# Shaping a minibinder against an archaeal Roadblock/LAMTOR2 protein

The target was a Roadblock/LAMTOR2 domain-containing protein from Archaea. Its binding site combined a largely uncharged helical surface with loops carrying several charged side chains.

Target sequence: MELKPSLRALRQSCGAIASAVVSRDGLVIAADLPDGVSMETFGIMCATLLGAASTAHSELRVGTPQRVIVESEDTKMVLIGAGRKALIVAVISRRGDVSQAIKKLDEMAEMIKLI

Starting minibinder, 94 residues: SSILDELPPGEGELREAVREFMDESKEFRQNAEEFYDEGLEDDEELRQELIREGERLIDIVDDLIREASGSVKVVIVLKALRFLILQQIKRLKQ

The predicted pose of the binder on its target:
């Protein structure tokens, strides 16, 4: 599994401005982040976002969320689970291809699951 | 760009305490993941040691959240870490 190249492909092919593979405990496994971004803080907050979404679903006794999407004026942040131990996140610019990014994230998540 | 830079100037003791907590929290999360990754789940003594460490960190972070109350971003990160530590403690107790 070549995580760094896959993250760079998100930037180059899908218009991602940030991406990472993060443990569900917030430990960063791999990242492609802009200068000035705290990798540690970004990982902690991404894991918390997915964990909180999962907790909210558990309170309703519904299934695990497939994706968390956070939309802002200039970006869409997409988080997905990658097996029981990890998640993948990408922040896609307004000009980027969110649908292509989601397909790429799904592929990466399947690869991470098999390890 | 460290979250520590969000604390006011002149809060050196608080900044150091938050820095130490961030380091210890990271070590705890790594140790808990290693506990499962290395198949140590049958080691009850280690399990209890990890639970005690997590609970100690919860006590510390509660104090730090109170002390850092004027720094919104620091409080948010501390609360996020508190949540992650609690989730790991819960898993360890199962």
């Amino acid at each position: 599994m070549e995580l760094k190249p896959s993250l760079r492909a998100l930037r180059q092919s899908c218009g991602a401005i940030a991406s990472a593979v993060v443990s569900r405990d917030g430990l960063v496994i791999a990242a492609d982040l802009p200068d000035g971004v705290s990798m540690e803080t970004f990982g902690i907050m991404c894991a918390t976002l997915l964990g909180a979404a999962s907790t909210a679903h558990s309170e309703l006794r519904v299934g695990t969320p497939q994706r968390v999407i956070v939309e802002s004026e200039d970006t869409k942040m997409v988080l997905i689970g990658a097996g029981r131990k990890a998640l993948i996140v990408a922040v896609i610019s307004r000009r980027g291809d969110v649908s292509q990014a989601i397909k790429k994230l799904d592929e990466m998540a399947e690869m991470i699951k098999l390890i | 760009s460290s979250i520590l830079d969000e604390l006011p100037p002149g809060e050196g003791e608080l900044r150091e305490a938050v820095r130490e907590f961030m380091d210890e929290s990271k070590e705890f999360r790594q140790n808990a993941e290693e506990f499962y990754d290395e198949g140590l789940e049958d080691d009850e003594e280690l399990r209890q040691e990890l639970i005690r460490e997590g609970e100690r960190l919860i006590d510390i972070v509660d104090d730090l959240i109170r002390e850092a109350s004027g720094s919104v971003k620091v409080v948010i990160v501390l609360k996020a870490l508190r949540f992650l530590i609690l989730q790991q403690i819960k898993r360890l107790k199962q």

All structures were computed, and each effect described here reflects a prediction of interface quality, not a measurement.

In the starting model, binder helix 3 laid I76, A80, L81, F83 and L84 against the target's helical surface, between I44 and G51. Binder helix 1 faced the target loops around D25, L27 and K85. Each step edited the parent sequence, meaning the best design up to that point.

## The D25 loop and the helical surface

Step 1 evaluated R29K, and the result was a far looser predicted binder than the parent sequence. Binder R29 had donated a hydrogen bond to the backbone of target D25 while resting against D25 and L27. With lysine, the binder could not be placed reliably. Because the charge was retained, the loss suggested a need for arginine's reach or its flat guanidinium group.

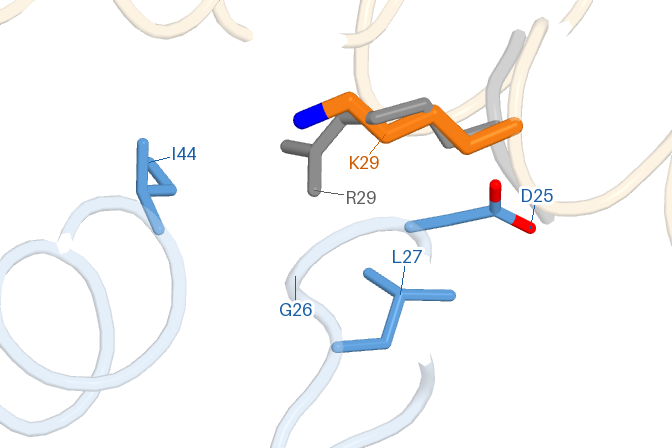
R29K beside target D25, G26, L27 and I44, with the old side chain gray, the new one orange and target residues blue. Each close-up shows one of several predicted models, with close polar atoms joined by dashes; the discussion ignores those that don't recur across predictions.

Step 2 compared L81E with the parent sequence, and predicted binding was far worse. Binder L81 had lain against target I44, whereas the variant had no dependable binding arrangement. Burying a carboxylate against a hydrocarbon side chain is costly, which probably explained the result.

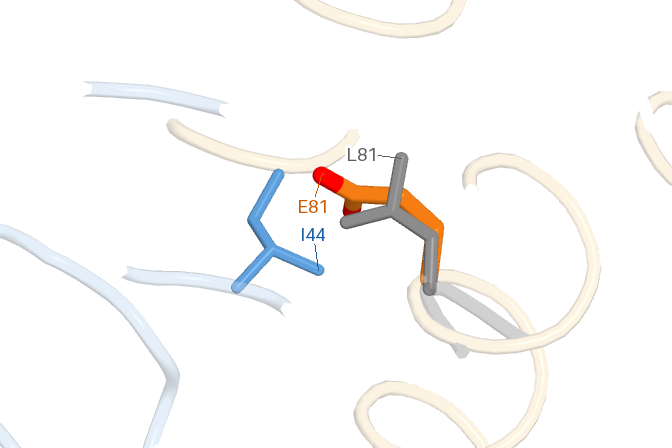
L81E beside target I44.

For the F83L variant in step 3, predicted binding deteriorated. The binder's ring had covered target T48 and G51, but leucine only grazed T48, and binder L84 lost its packing against target A47. Glycine leaves an open patch on a helix, which a broad ring probably covered better.

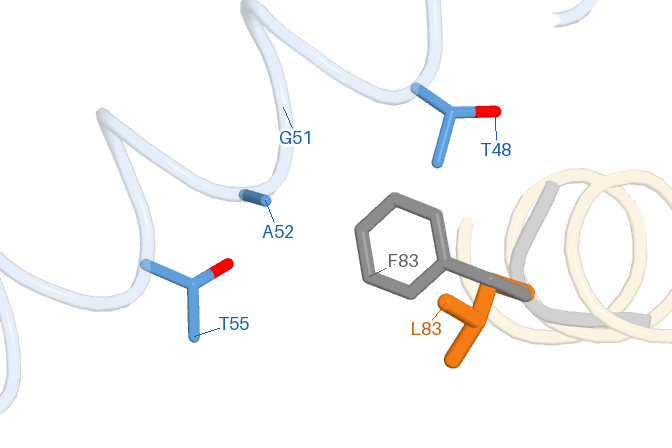
F83L near target T48, G51, A52 and T55.

In step 4, the predicted effect of E33S was stronger binding. Binder E33 had formed a hydrogen bond with target S23, but also sat near the negative charge of target D25. Serine gave up that bond and only brushed D25, while binder Q88 gained packing against D25. Relief of charge repulsion apparently outweighed the lost bond, and E33S entered the parent sequence.

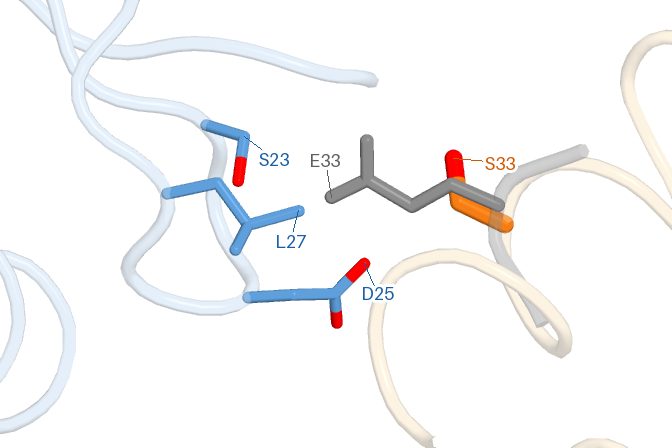
E33S near target S23, D25 and L27.

## The contacts at M45 and R84

In step 5, I76T and Q87N together left the design a stronger predicted binder, and both were carried forward. Binder I76 had rested on target M45, which threonine scarcely reached, and binder I3 lost its packing against target T41. Neither glutamine nor asparagine at position 87 held a steady target contact. The contacts did not explain the gain, and neither edit could be credited alone.

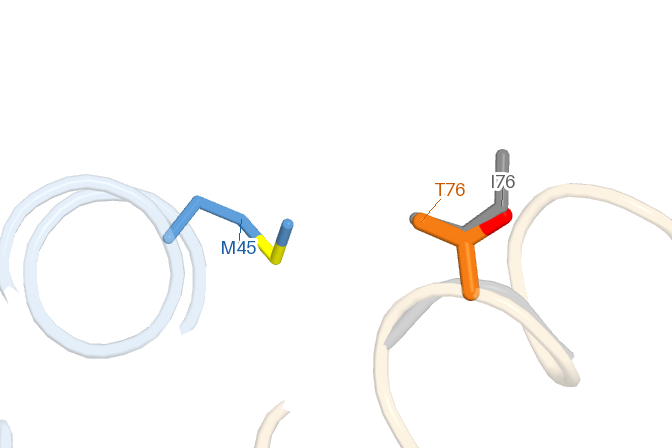
I76T beside target M45.

Step 6 tested R91E, giving a binder predicted to be about as tight as the parent sequence. The reversal replaced a like-charge pairing between binder R91 and target R84 with a salt bridge. Salt bridges often add little when water competes for the charges, as may have happened here. The edit was not kept.

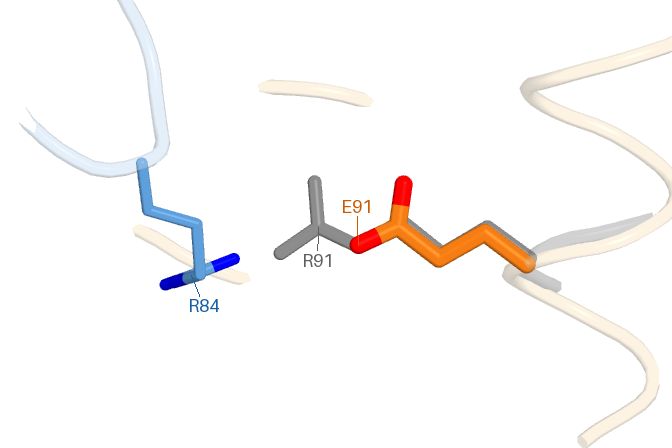
R91E beside target R84.

## The surface around I44 and L27

Set against the parent sequence, R29I with L81W in step 7 was predicted to bind far worse. Binder I29 still lay against target D25 and L27 but lacked the hydrogen bond to the D25 backbone. Binder W81 spread across target E40 and I44, and binder Q88 lost its packing on D25. The missing bond, the added bulk or both could have been responsible.

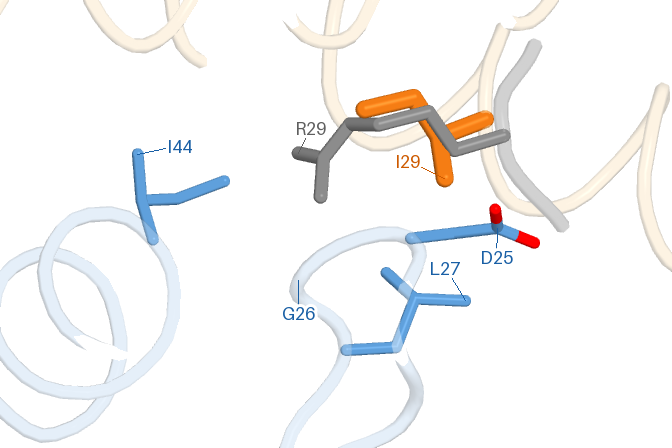
R29I near target D25, G26, L27 and I44.

For the L81Y variant in step 8, modelled binding deteriorated sharply. Tyrosine kept the contact with target I44 and added packing and a hydrogen bond to target E40. Binder R29 gained bonds to target G26 and E40, and binder V77 settled against target T41. These additions did not explain the loss, although the results with glutamate and tyrosine suggested a position suited to a moderately sized, nonpolar side chain.

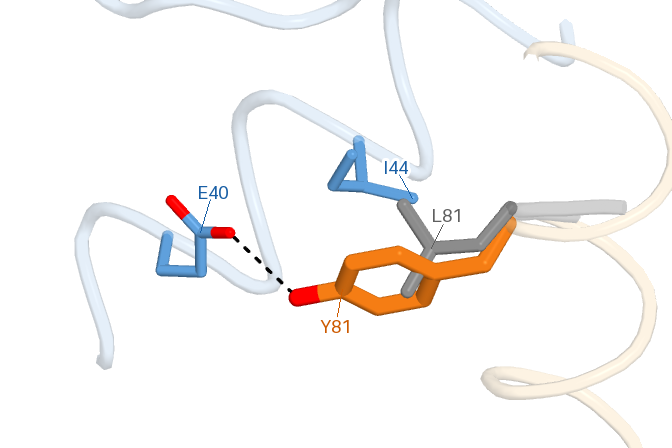
L81Y beside target E40 and I44.

The expected effect of Q30E in step 9 was neither stronger nor weaker binding. Both binder side chains leaned on target L27, so their similar shape seemed to matter more than their charge. The parent sequence retained glutamine.

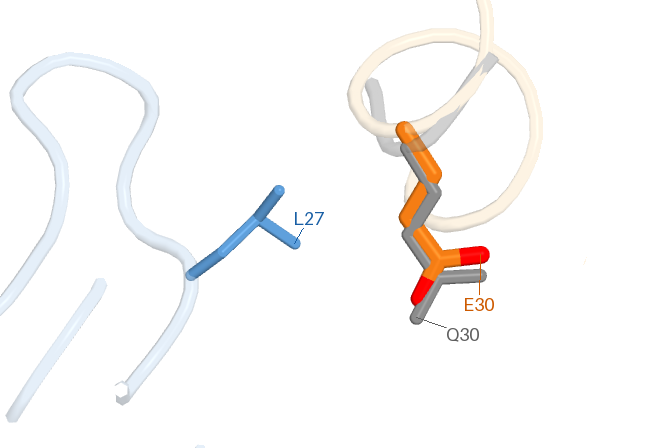
Q30E beside target L27.

In step 10, V77S and A80S left the design a much weaker predicted binder. Binder V77 had lightly touched target T41, I44 and M45, and serine no longer reached I44. Binder S80 sat against target M45 and T48 as alanine had, and binder M22 gained packing on target E40. Hydroxyl groups may have been unfavorable on this rather nonpolar surface, but the two edits were not separated.

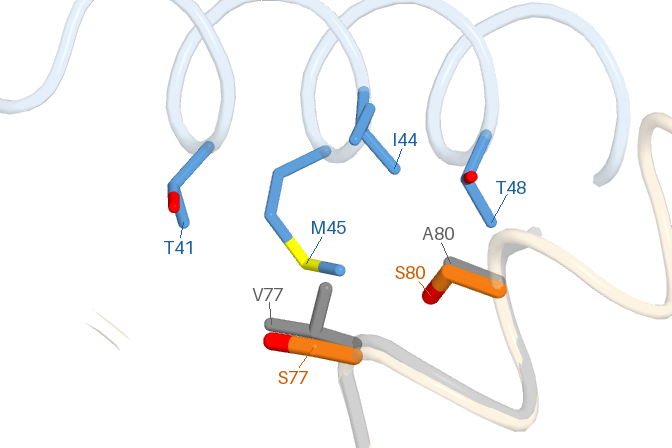
V77S and A80S near target T41, I44, M45 and T48.

Step 11 evaluated V77R, which produced a far looser predicted binder than the parent sequence. Arginine pressed against target T41 but lost valine's light contacts with I44 and M45, while binder M22 again met target E40. Together with the preceding step, this suggested that position 77 favored a compact, nonpolar residue.

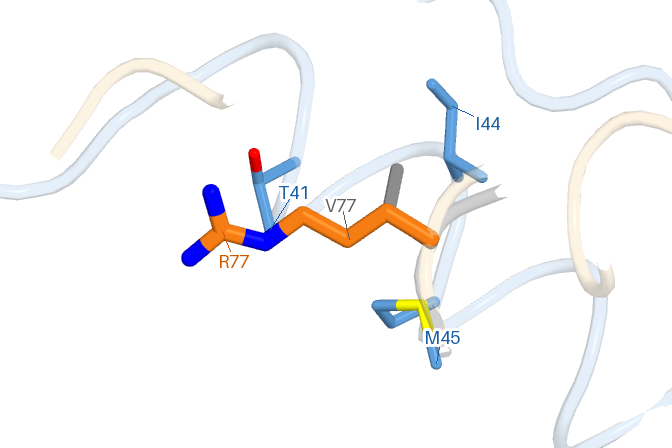
V77R near target T41, I44 and M45.

In step 12, K26L was compared with the parent sequence and fared far worse in predicted binding. Binder K26 had skimmed target L27 and E40, whereas leucine packed against L27 alone. Removing a positive charge near E40 may have cost more than the closer packing returned.

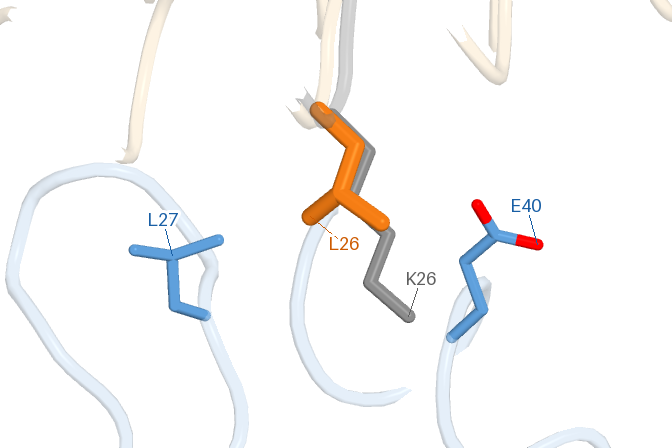
K26L near target L27 and E40.

## The rim of the interface and beyond

For the variant carrying G12P and R91E in step 13, predicted binding remained essentially unchanged. Binder position 12 had no lasting target contact before or after. Binder E91 removed the like-charge pairing with target R84 but this time formed no salt bridge, suggesting that the earlier one was fragile. Binder T76 gained packing on target M45, but neither edit was kept.

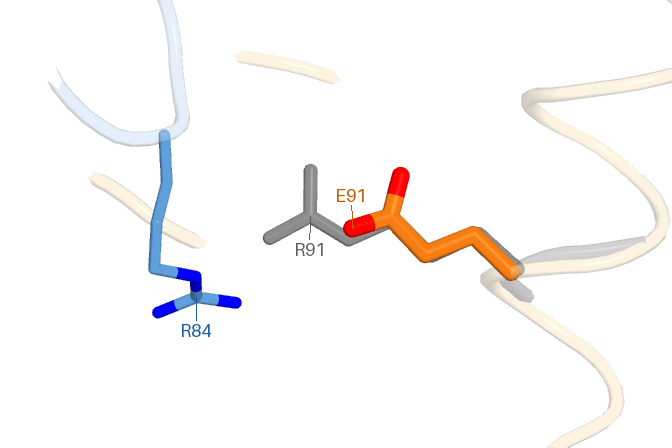
R91E near target R84.

In step 14, the computed effect of E27A on binding was negligible. Neither glutamate nor alanine at this binder position engaged the target steadily, consistent with a position outside the interface. The parent sequence stayed as it was.

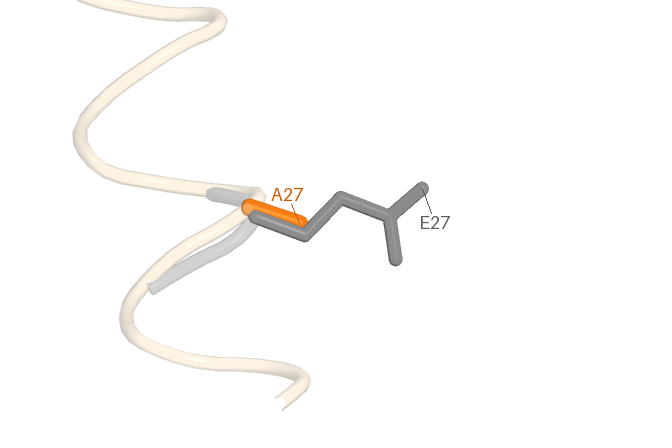
E27A, with no target residue close enough to be drawn.

## The contacts at G51, E40 and D25

In step 15, F83Y left the design an about equally good predicted binder and was not adopted. Tyrosine preserved the ring's packing over target T48 and G51 and added a hydrogen bond to the G51 backbone, while binder M22 gained packing on target E40. Given the earlier loss with leucine, the aromatic ring appeared to be the useful feature.

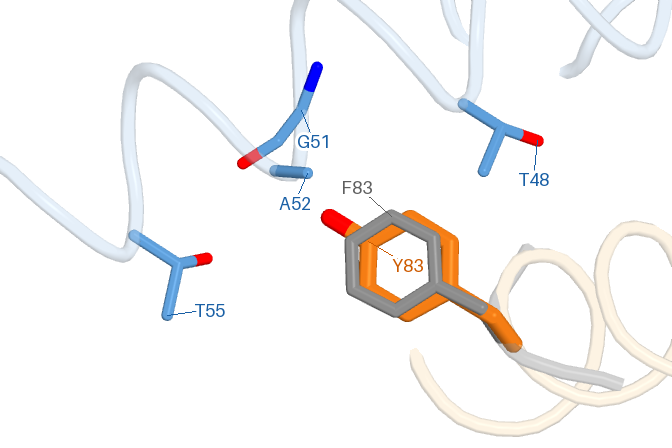
F83Y near target T48, G51, A52 and T55.

Step 16 examined K26R, and the resulting binder was modelled as about as tight as the parent sequence, which kept lysine. Arginine replaced light contacts with target L27 and E40 with a salt bridge to E40. Both basic residues served where leucine had not, supporting a role for positive charge.

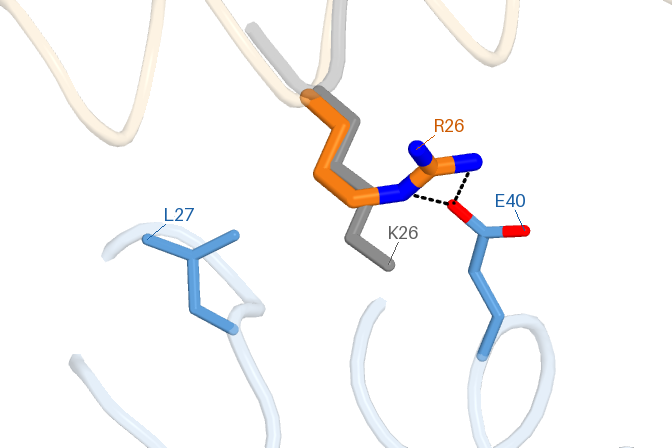
K26R near target L27 and E40.

Relative to the parent sequence, M22I in step 17 gave worse predicted binding. Binder M22 had made glancing contact with target E40 and I44, but isoleucine reached only E40. The longer, more flexible methionine probably fitted this gap better than a branched side chain.

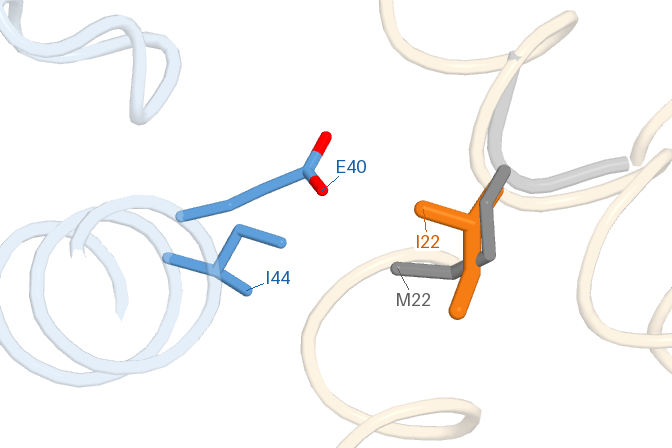
M22I near target E40 and I44.

For the variant combining R29S and F83Y in step 18, predicted binding deteriorated greatly. Binder S29 still met target L27 but lost arginine's hydrogen bond and packing with D25. Binder Y83 behaved as before, and new contacts from binder M22 to target E40 and from binder R91 to target D25 did not compensate. Since F83Y alone had been neutral, R29S was the likely cause.

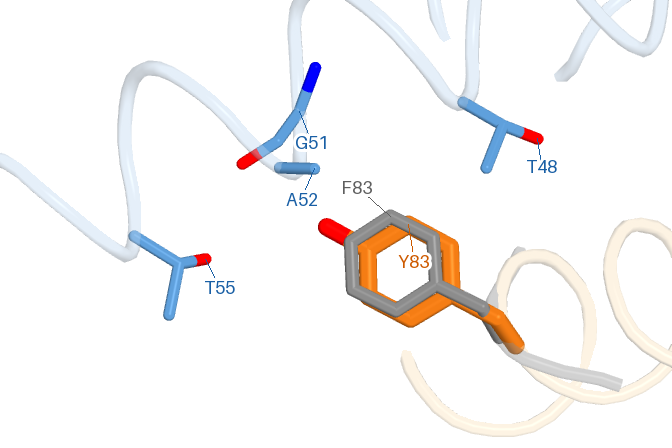
F83Y beside target T48, G51, A52 and T55.

## The interface as a whole

The best design emerged at step 5 and carried E33S, I76T and Q87N. It was predicted to bind far better than the starting design, with a confidently modelled interface.

Final sequence: SSILDELPPGEGELREAVREFMDESKEFRQNASEFYDEGLEDDEELRQELIREGERLIDIVDDLIREASGSVKVVTVLKALRFLILNQIKRLKQ

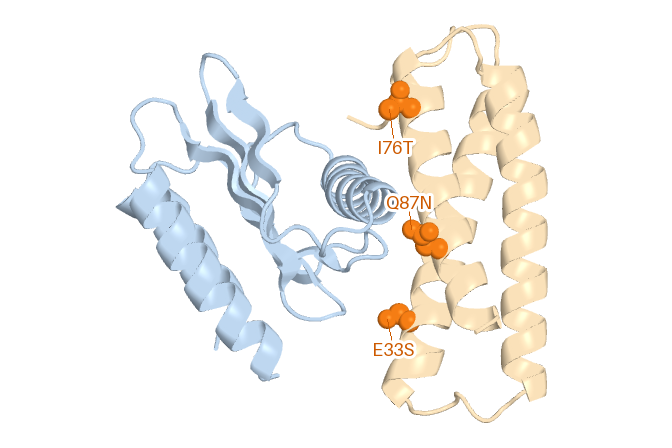
The final complex, with the target pale blue, the binder pale orange and side chains that differ from the start as orange spheres.

Along the target's helical surface, the predictions favored closely sized, mostly nonpolar side chains on the binder: leucine at 81 against target I44, an aromatic ring at 83 over target T48 and G51, valine at 77 and methionine at 22. Binder A80 and L84 completed this face, although neither was tested alone.

For the polar contacts, they favored binder R29 bonded to the backbone of target D25, a positive residue at 26 near target E40, and a small neutral residue at 33. Binder Q88 bonded to target D25 and binder D37 paired with target K85, but neither was varied. The predictions argued against charged or bulky residues at binder positions 77 and 81, an acid at 33, and replacing R29, even with lysine. Extra hydrogen bonds and salt bridges did not in themselves improve predicted binding.